# Tuning a minibinder against a bacterial dienelactone hydrolase family protein

The starting design is a 68-residue minibinder that lays its third strand alongside a strand of the target, a bacterial dienelactone hydrolase family protein. Its second helix rests against a neighbouring target loop and helix. All structures here are computed, and every verdict on binding is a prediction drawn from the modelled interface, with nothing measured.

Target sequence: MDNAVAVGYCFGGAAVLELAHSGASLRGIVSVHGGLETPAGQDYQQTQANLLIQHGSADQAVSLGQFAALIAELESAGIKHEATSYSGAPHAFSVFGSDNYRADADAKAWQRFTEFLGEVTRG

Starting binder: MKKILKRLKKFLKKQGIKDAELIIKKDSIIIIVYEKRYFIIWIIKSKNELISFERFIKKLKKLYPFNN

A model of the two together, with the target as the first chain:
């Protein structure tokens, strides 16, 4: 298993979940305000990585229902995961300079990402 | 997208990022950065997303220098 973490933001967040579906040999996969819907014909049965899902509770493009459905899917497949939804944070809350930027949520997501990276990898 | 791509390439060079893949689409650039402890996928559709990517890379380098 590779001693590495894949991280993706926005559409990149959906892309890294595709790596999870493929069974990529990674220690961790981090999806930040990405699309969470699992494409037809895919599942998490082959997933090797621990997952960190960071979502915005005010996200109008990716609903809290989709967030909950993902968590249920991961739990049913027995995949180690941590999922957080940040109060008031919309889609793309980490995009600096945009109207959707939320400094508090961005800082919390960053802090947890760096902790997660250290937890799942070794030098 | 031409200005964004130019700035992105200049930033990667300035940061010493040697192992990256750019996939150029009509309205976006997908960047994949390969490093020892992490594999970063970003989709850049605007200047703000480019700035956010630049900030992310700079912060990450302070904690986990790229490299090797």
């Amino acid at each position: 298993m590779d001693n590495a973490v894949a991280v993706g933001y926005c559409f990149g967040g959906a892309a890294v979940l595709e790596l999870a579906h493929s069974g990529a040999s990674l220690r961790g996969i981090v999806s930040v305000h990405g699309g969470l819907e699992t494409p037809a014909g895919q599942d998490y049965q082959q997933t090797q990585a621990n997952l960190l899902i960071q979502h915005g509770s005010a996200d109008q493009a990716v609903s809290l229902g989709q967030f909950a459905a993902l968590i249920a899917e991961l739990e049913s497949a027995g995949i180690k995961h941590e999922a957080t939804s940040y109060s008031g944070a919309p889609h793309a809350f980490s995009v600096f300079g945009s109207d959707n930027y939320r400094a508090d949520a961005d800082a919390k997501a960053w802090q947890r990402f760096t902790e997660f990276l250290g937890e799942v990898t070794r030098g | 997208m031409k200005k964004i791509l130019k700035r992105l390439k200049k930033f990667l060079k300035k940061q010493g990022i040697k192992d990256a893949e750019l996939i150029i689409k009509k309205d976006s650039i997908i960047i994949i950065v390969y490093e020892k402890r992490y594999f970063i996928i970003w989709i850049i559709k605007s200047k703000n997303e480019l700035i956010s990517f630049e900030r992310f890379i700079k912060k990450l380098k302070k904690l986990y220098p790229f490299n090797n």

Binder residues Arg37, Phe39 and Ile41 form backbone hydrogen bonds with the target strand at Val5 and Val7. On the binder's helix, Ser52 hydrogen-bonds to the backbone of target Phe96, while Phe56 sits among target Tyr9, Trp110 and Phe113. Each round edits the parent, meaning the best design so far, and edits carry forward only when they produce a new parent.

## The paired strand and the helix beside it

Round 1 makes Y38F on the binder's third strand, where the tyrosine only grazes target Ala4, Val5 and Leu117. By the model, the variant is more likely to bind, and it becomes the parent. Phe38 settles against target Leu117, probably because a ring without a hydroxyl suits these nonpolar surroundings.

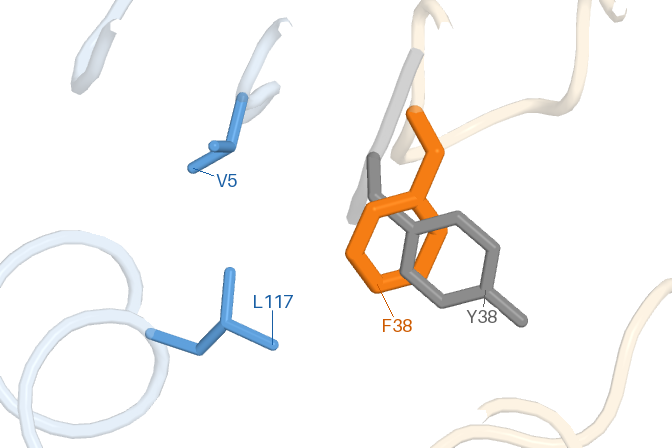
Y38F beside target Val5 and Leu117, with the old side chain in gray, the new one in orange and target residues in blue. Throughout, dashed lines are the polar contacts of just the one model drawn; the description keeps to bonds found in a majority of the models.

Round 2 tries K59W, replacing a helix lysine that lies against target Trp110. The model finds this design less likely to bind. Trp59 touches the same residue and gains no other partner, so a bulky ring may fit here less comfortably than a flexible chain with a water-friendly tip.

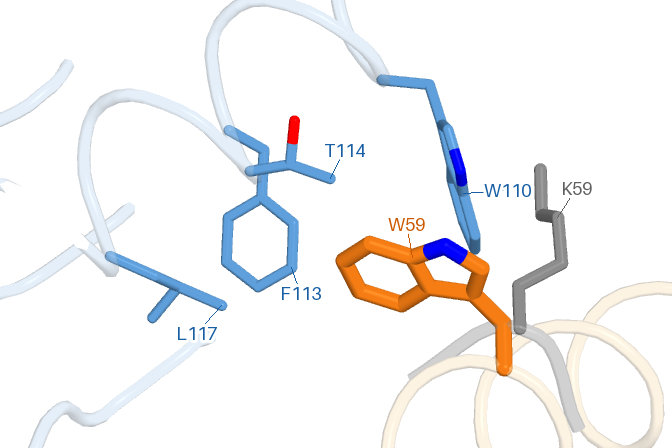
K59W with target Trp110, Phe113, Thr114 and Leu117.

In round 3, S52E replaces the serine that bonds to the backbone of target Phe96. Predicted binding becomes far less likely. The model cannot place the binder reliably, so there are no new contacts to interpret, though a longer, charged side chain plausibly fits poorly so close to the target loop.

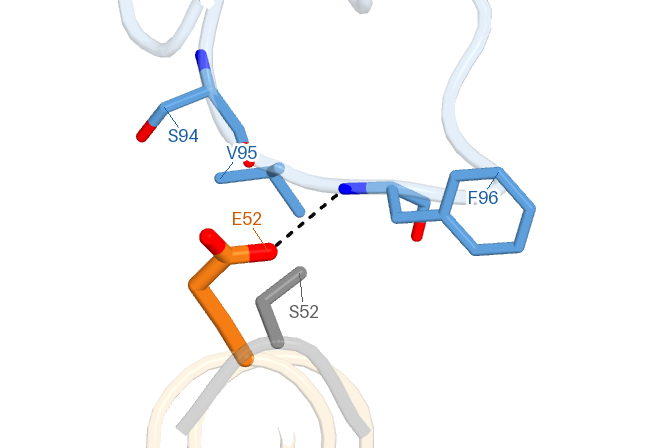
S52E beside target Ser94, Val95 and Phe96.

Round 4 makes R37N in the loop leading into the third strand, where the arginine's backbone pairs with target Val5. The variant is about as likely to bind as its parent, by the model, and is set aside. Asn37 keeps that bond, which involves no side-chain atoms.

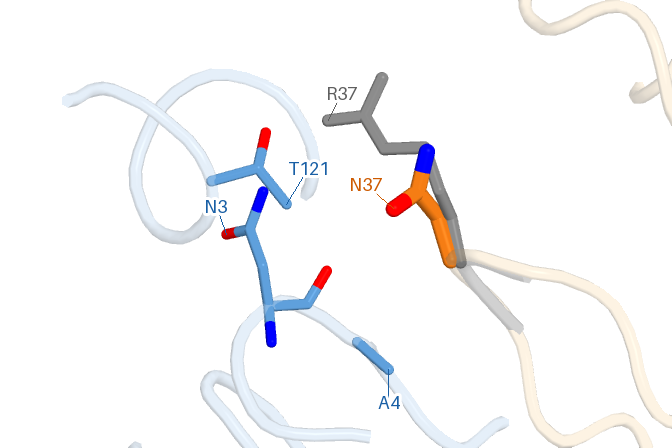
R37N near target Asn3, Ala4 and Thr121.

Round 5 returns to the serine bonded to target Phe96 with S52M. The model rates it far less likely to bind, and again no dependable placement emerges. Methionine is uncharged, which suggests that extra length or loss of the hydroxyl is enough to cause trouble.

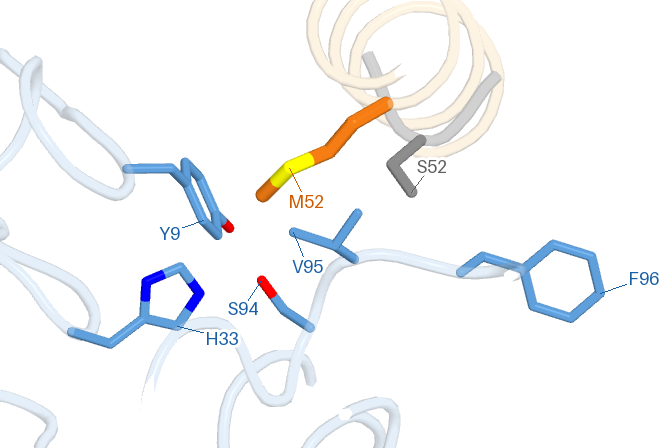
S52M among target Tyr9, His33, Ser94, Val95 and Phe96.

Round 6 combines W42Y/R55K, changing a strand residue that touches target Tyr9 and a helix residue that leans on target Phe96. The predicted chance of binding hardly moves, so the parent stays. Both contacts persist, consistent with swapping one aromatic for another and one long cation for another.

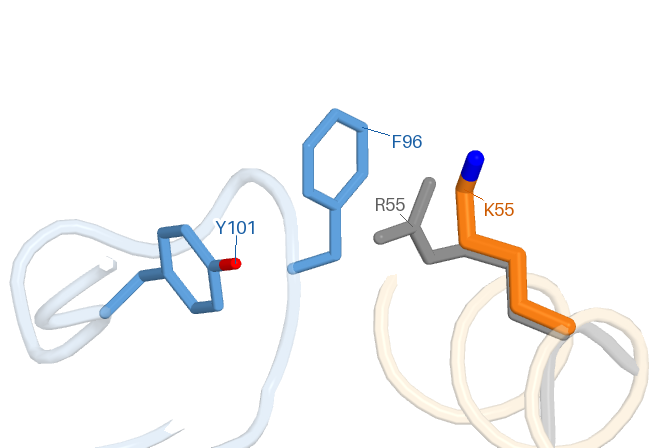
R55K with target Phe96 and Tyr101.

Round 7 brings F39L. The phenylalanine pairs through its backbone with target Val5 and Val7, and its ring meets target Ala6 and Leu19. This variant is more likely to bind, by the model, and the parent now carries Y38F/F39L. Leu39 keeps the backbone bonds and the Ala6 contact but no longer reaches Leu19. A lost contact does not explain a gain, although the smaller side chain may let the strands sit together more easily.

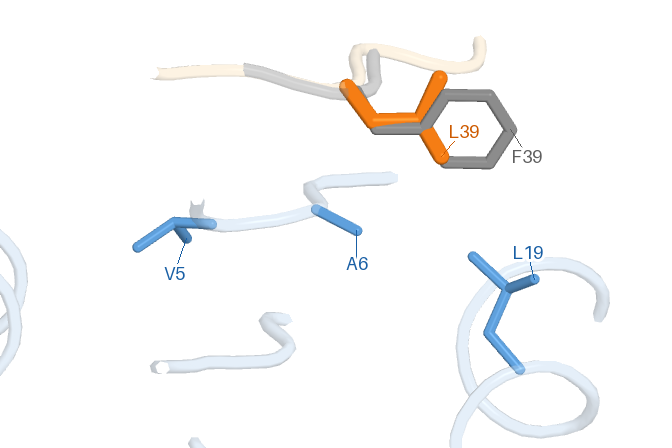
F39L beside target Val5, Ala6 and Leu19.

## Around the target's C-terminal helix and the start of its strand

Round 8 tests L60V/Y64F. In this parent, binder Leu60 rests on target Phe113, and binder Tyr64, just past the helix, on target Leu117. Binding is predicted to be less likely. Val60 merely brushes target Trp110, while Phe64 still meets Leu117. Valine's shorter reach is a plausible cause, but the two edits are not tested apart.

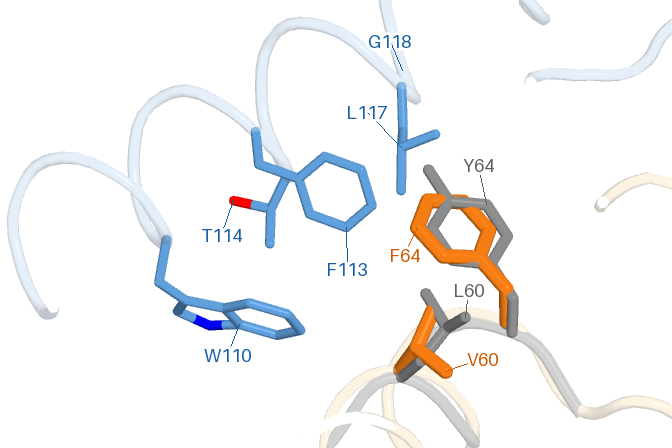
L60V/Y64F with target Trp110, Phe113, Thr114 and Leu117.

Round 9 applies R37N to the current parent, whose arginine still pairs with target Val5. The model sees no real change in the likelihood of binding, and the edit is not kept. The backbone bond survives again, suggesting that the arginine's charge is dispensable.

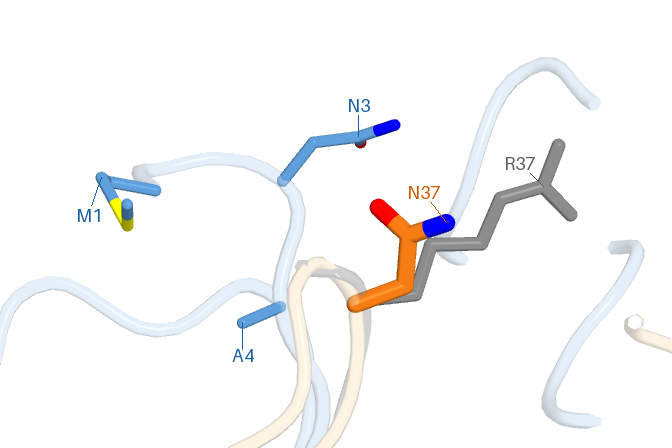
R37N near target Met1, Asn3 and Ala4.

In round 10, F38S removes the ring lying against target Leu117. The result is far less likely to bind, by the model. Ser38 makes only glancing contact with target Ala4, Val5 and Leu117. Binder Arg37 gains a hydrogen bond to target Thr121, but binder Ile41 loses target Ala15 and binder Phe56 loses target Val7. The ring therefore seems to support packing beyond its own patch.

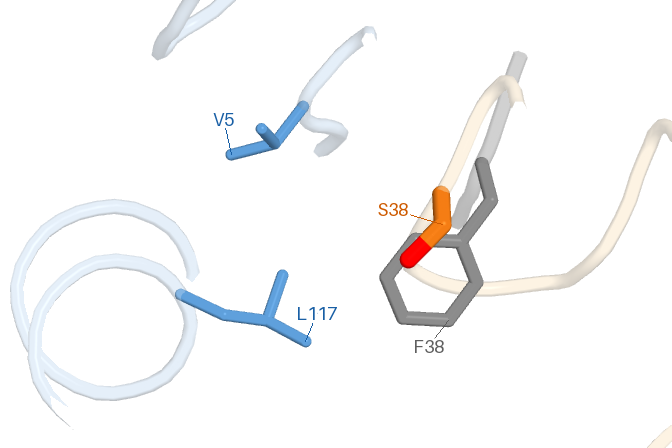
F38S beside target Val5 and Leu117.

Round 11 tries R37V at the position paired with target Val5. The model makes this variant less likely to bind. Val37 retains the backbone bond, so the contacts do not account for the drop. Since asparagine is tolerated, this loop may prefer a polar residue to a nonpolar, β-branched one.

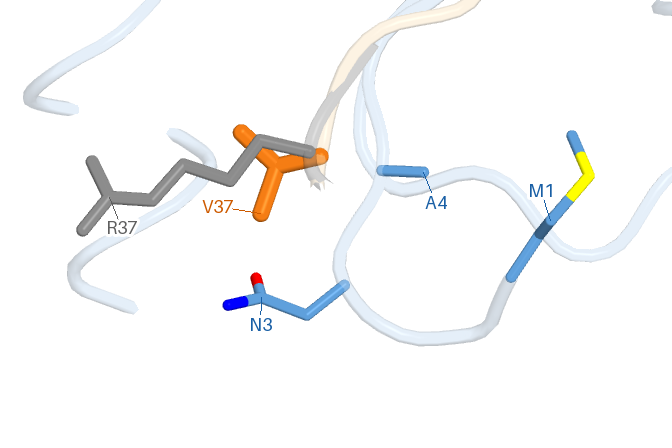
R37V near target Met1, Asn3 and Ala4.

## Around target Tyr9 and the helix that follows it

Round 12 pairs I30K/I41N. Ile30, on the binder's second strand, touches target Phe11. Binder Ile41 makes backbone bonds to target Val7 and Tyr9 and nestles against target Gly12, Ala15 and Val16. Predicted binding is about as likely as before, and the parent stands. Lys30 has no lasting target contact, while Asn41 keeps the backbone bonds and Gly12. Binder Leu39 now reaches target Leu19, which may offset some of the lost packing.

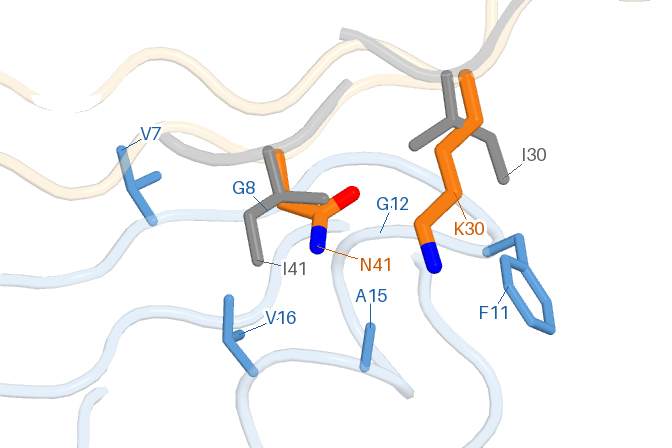
I30K/I41N with target Val7, Phe11, Gly12, Ala15 and Val16.

Round 13 makes W42V, shrinking the side chain that lies on target Tyr9. By the model, the variant is neither clearly more nor less likely to bind, and tryptophan stays. Val42 scarcely reaches Tyr9, so this ring contact appears to contribute little.

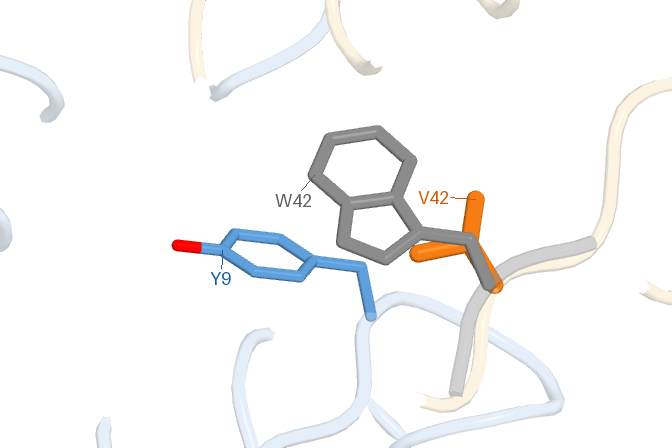
W42V beside target Tyr9.

Round 14 edits the binder's helix with E49A/F56L. Glu49 touches target Val95, and Phe56 is surrounded by target Val7, Tyr9, Trp110 and Phe113. The model judges the pair far less likely to bind. The binder shifts position, Ala49 nearly loses Val95, and Leu56 holds only Tyr9 and Trp110. Leucine probably underfills this aromatic pocket, although E49A may share the blame.

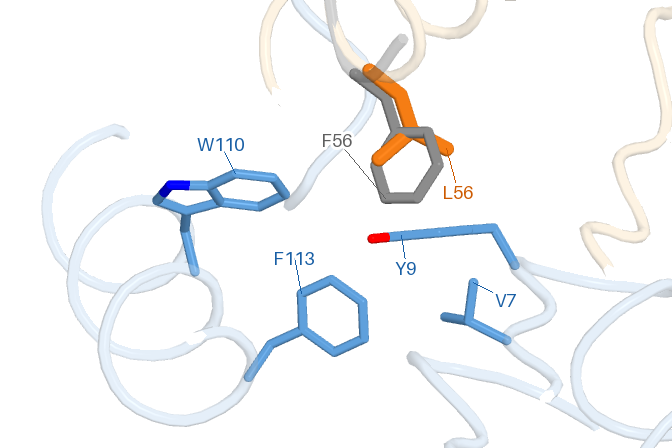
F56L among target Val7, Tyr9, Trp110 and Phe113.

Round 15 tests I41Y/Y64N, replacing the isoleucine that pairs with the target strand and meets the adjoining helix, along with the tyrosine on target Leu117. This design comes out less likely to bind in the model. Tyr41 still touches target Gly12, Ala15 and Val16 and bonds to Val7, but loses the backbone bond to Tyr9. Asn64 makes no consistent contact, and binder Ile40 loses target Val7. Disturbed strand pairing, lost cover over Leu117, or both could be responsible.

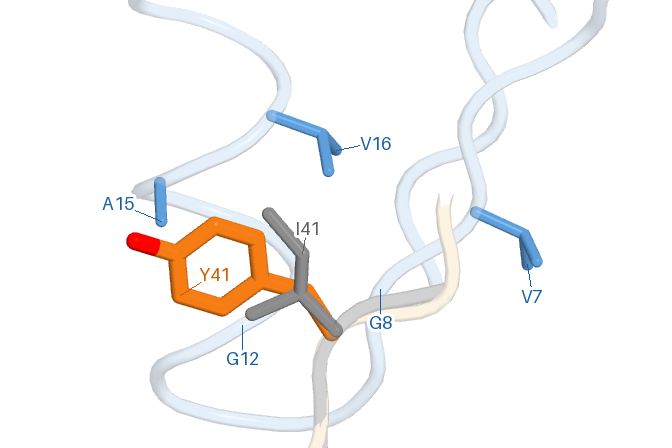
I41Y with target Val7, Gly12, Ala15 and Val16.

## The target loop around Phe96 and the nearby aromatics

Round 16 introduces two helix lysines, N48K/L63K. Asn48 lies against target Gly97, and Leu63 against target Thr114. By the model, binding becomes far less likely.

Yet contacts are gained. Lys48 bonds to the backbone of target Gly97 and also touches Ser98, while Lys63 stays on Thr114. Binder Ser52 and Leu60 pick up target Val95 and Trp110 respectively, and binder Tyr64 bonds to the backbone of target Thr114. None of this explains the result. One possibility is the cost of drawing charged groups away from water, especially where a leucine used to sit.

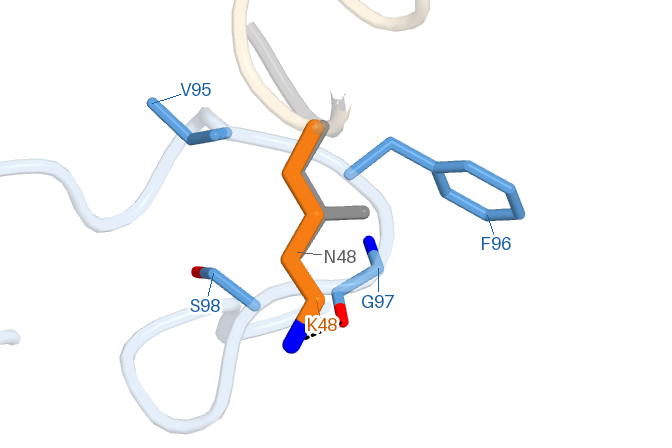
N48K beside target Val95, Phe96, Gly97 and Ser98.

Round 17 tries W42Y alone, at the tryptophan touching target Tyr9. The modelled likelihood of binding is essentially unchanged, and the parent is retained. Tyr42 keeps the contact, adding to the impression of a permissive position.

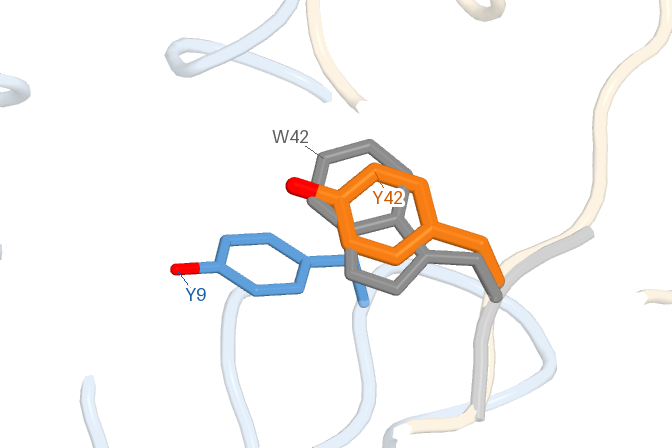
W42Y beside target Tyr9.

Round 18 makes S52M in the current parent, again replacing the serine bonded to target Phe96. The variant is far less likely to bind, the model predicts. This time Met52 can be placed, against target Tyr9, Ser94 and Val95, but the hydrogen bond is gone and binder Ile41 loses target Ala15. Added packing apparently cannot substitute for a small residue that bonds to the loop.

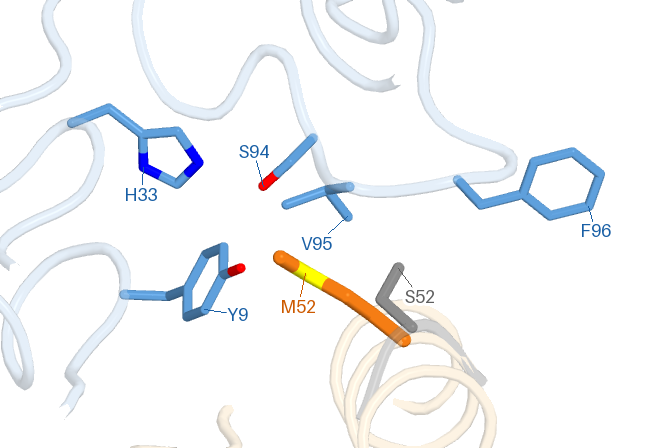
S52M with target Tyr9, His33, Ser94, Val95 and Phe96.

Round 19 combines I43E/R55M. Ile43, on the binder's third strand, touches target Phe11, and binder Arg55 lies along target Phe96. The model finds this variant far more likely to bind, and it becomes the parent. Both new residues keep the same partners, so the contacts leave the gain unexplained. Methionine may offer Phe96 a better nonpolar surface, while glutamate could rest its methylenes on Phe11 and turn its charge toward water. Both also reduce the positive charge of a lysine-rich binder, and neither can be credited alone.

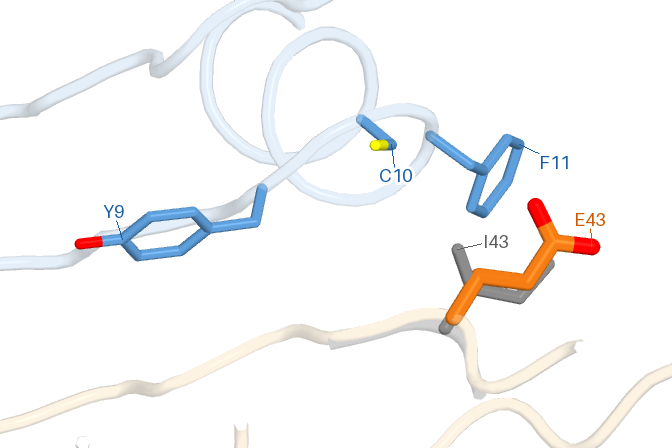
I43E with target Tyr9, Cys10 and Phe11.

## The interface as a whole

The best design carries Y38F/F39L/I43E/R55M. By the model it is far more likely to bind than the start, and its interface is predicted with confidence.

Final binder: MKKILKRLKKFLKKQGIKDAELIIKKDSIIIIVYEKRFLIIWEIKSKNELISFEMFIKKLKKLYPFNN

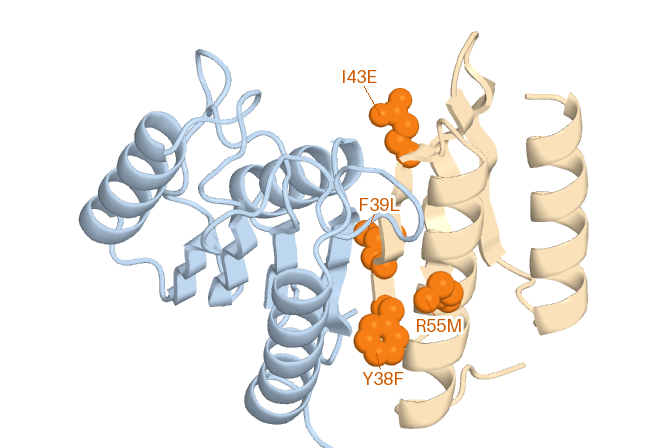
The final complex, with the target in pale blue, the binder in pale orange and side chains that differ from the start as orange spheres.

The predictions favor a binder whose backbone at positions 37, 39 and 41 pairs with target Val5, Val7 and Tyr9. Along that stretch they prefer a polar residue at 37, phenylalanine at 38 against target Leu117, and leucine over phenylalanine at 39. Binder position 42 accepts tryptophan, tyrosine or valine.

On the binder's helix, they favor a small serine at 52 bonded to the backbone of target Phe96, and methionine at 55 together with glutamate at strand position 43. Evidence from paired edits also supports keeping binder Phe56 in the target's aromatic pocket, and binder Leu60, Leu63 and Tyr64 along the target's C-terminal helix.

The choices to avoid, by the model, are long side chains at 52, serine at 38, valine at 37, tryptophan at 59, and lysines placed at 48 and 63 together.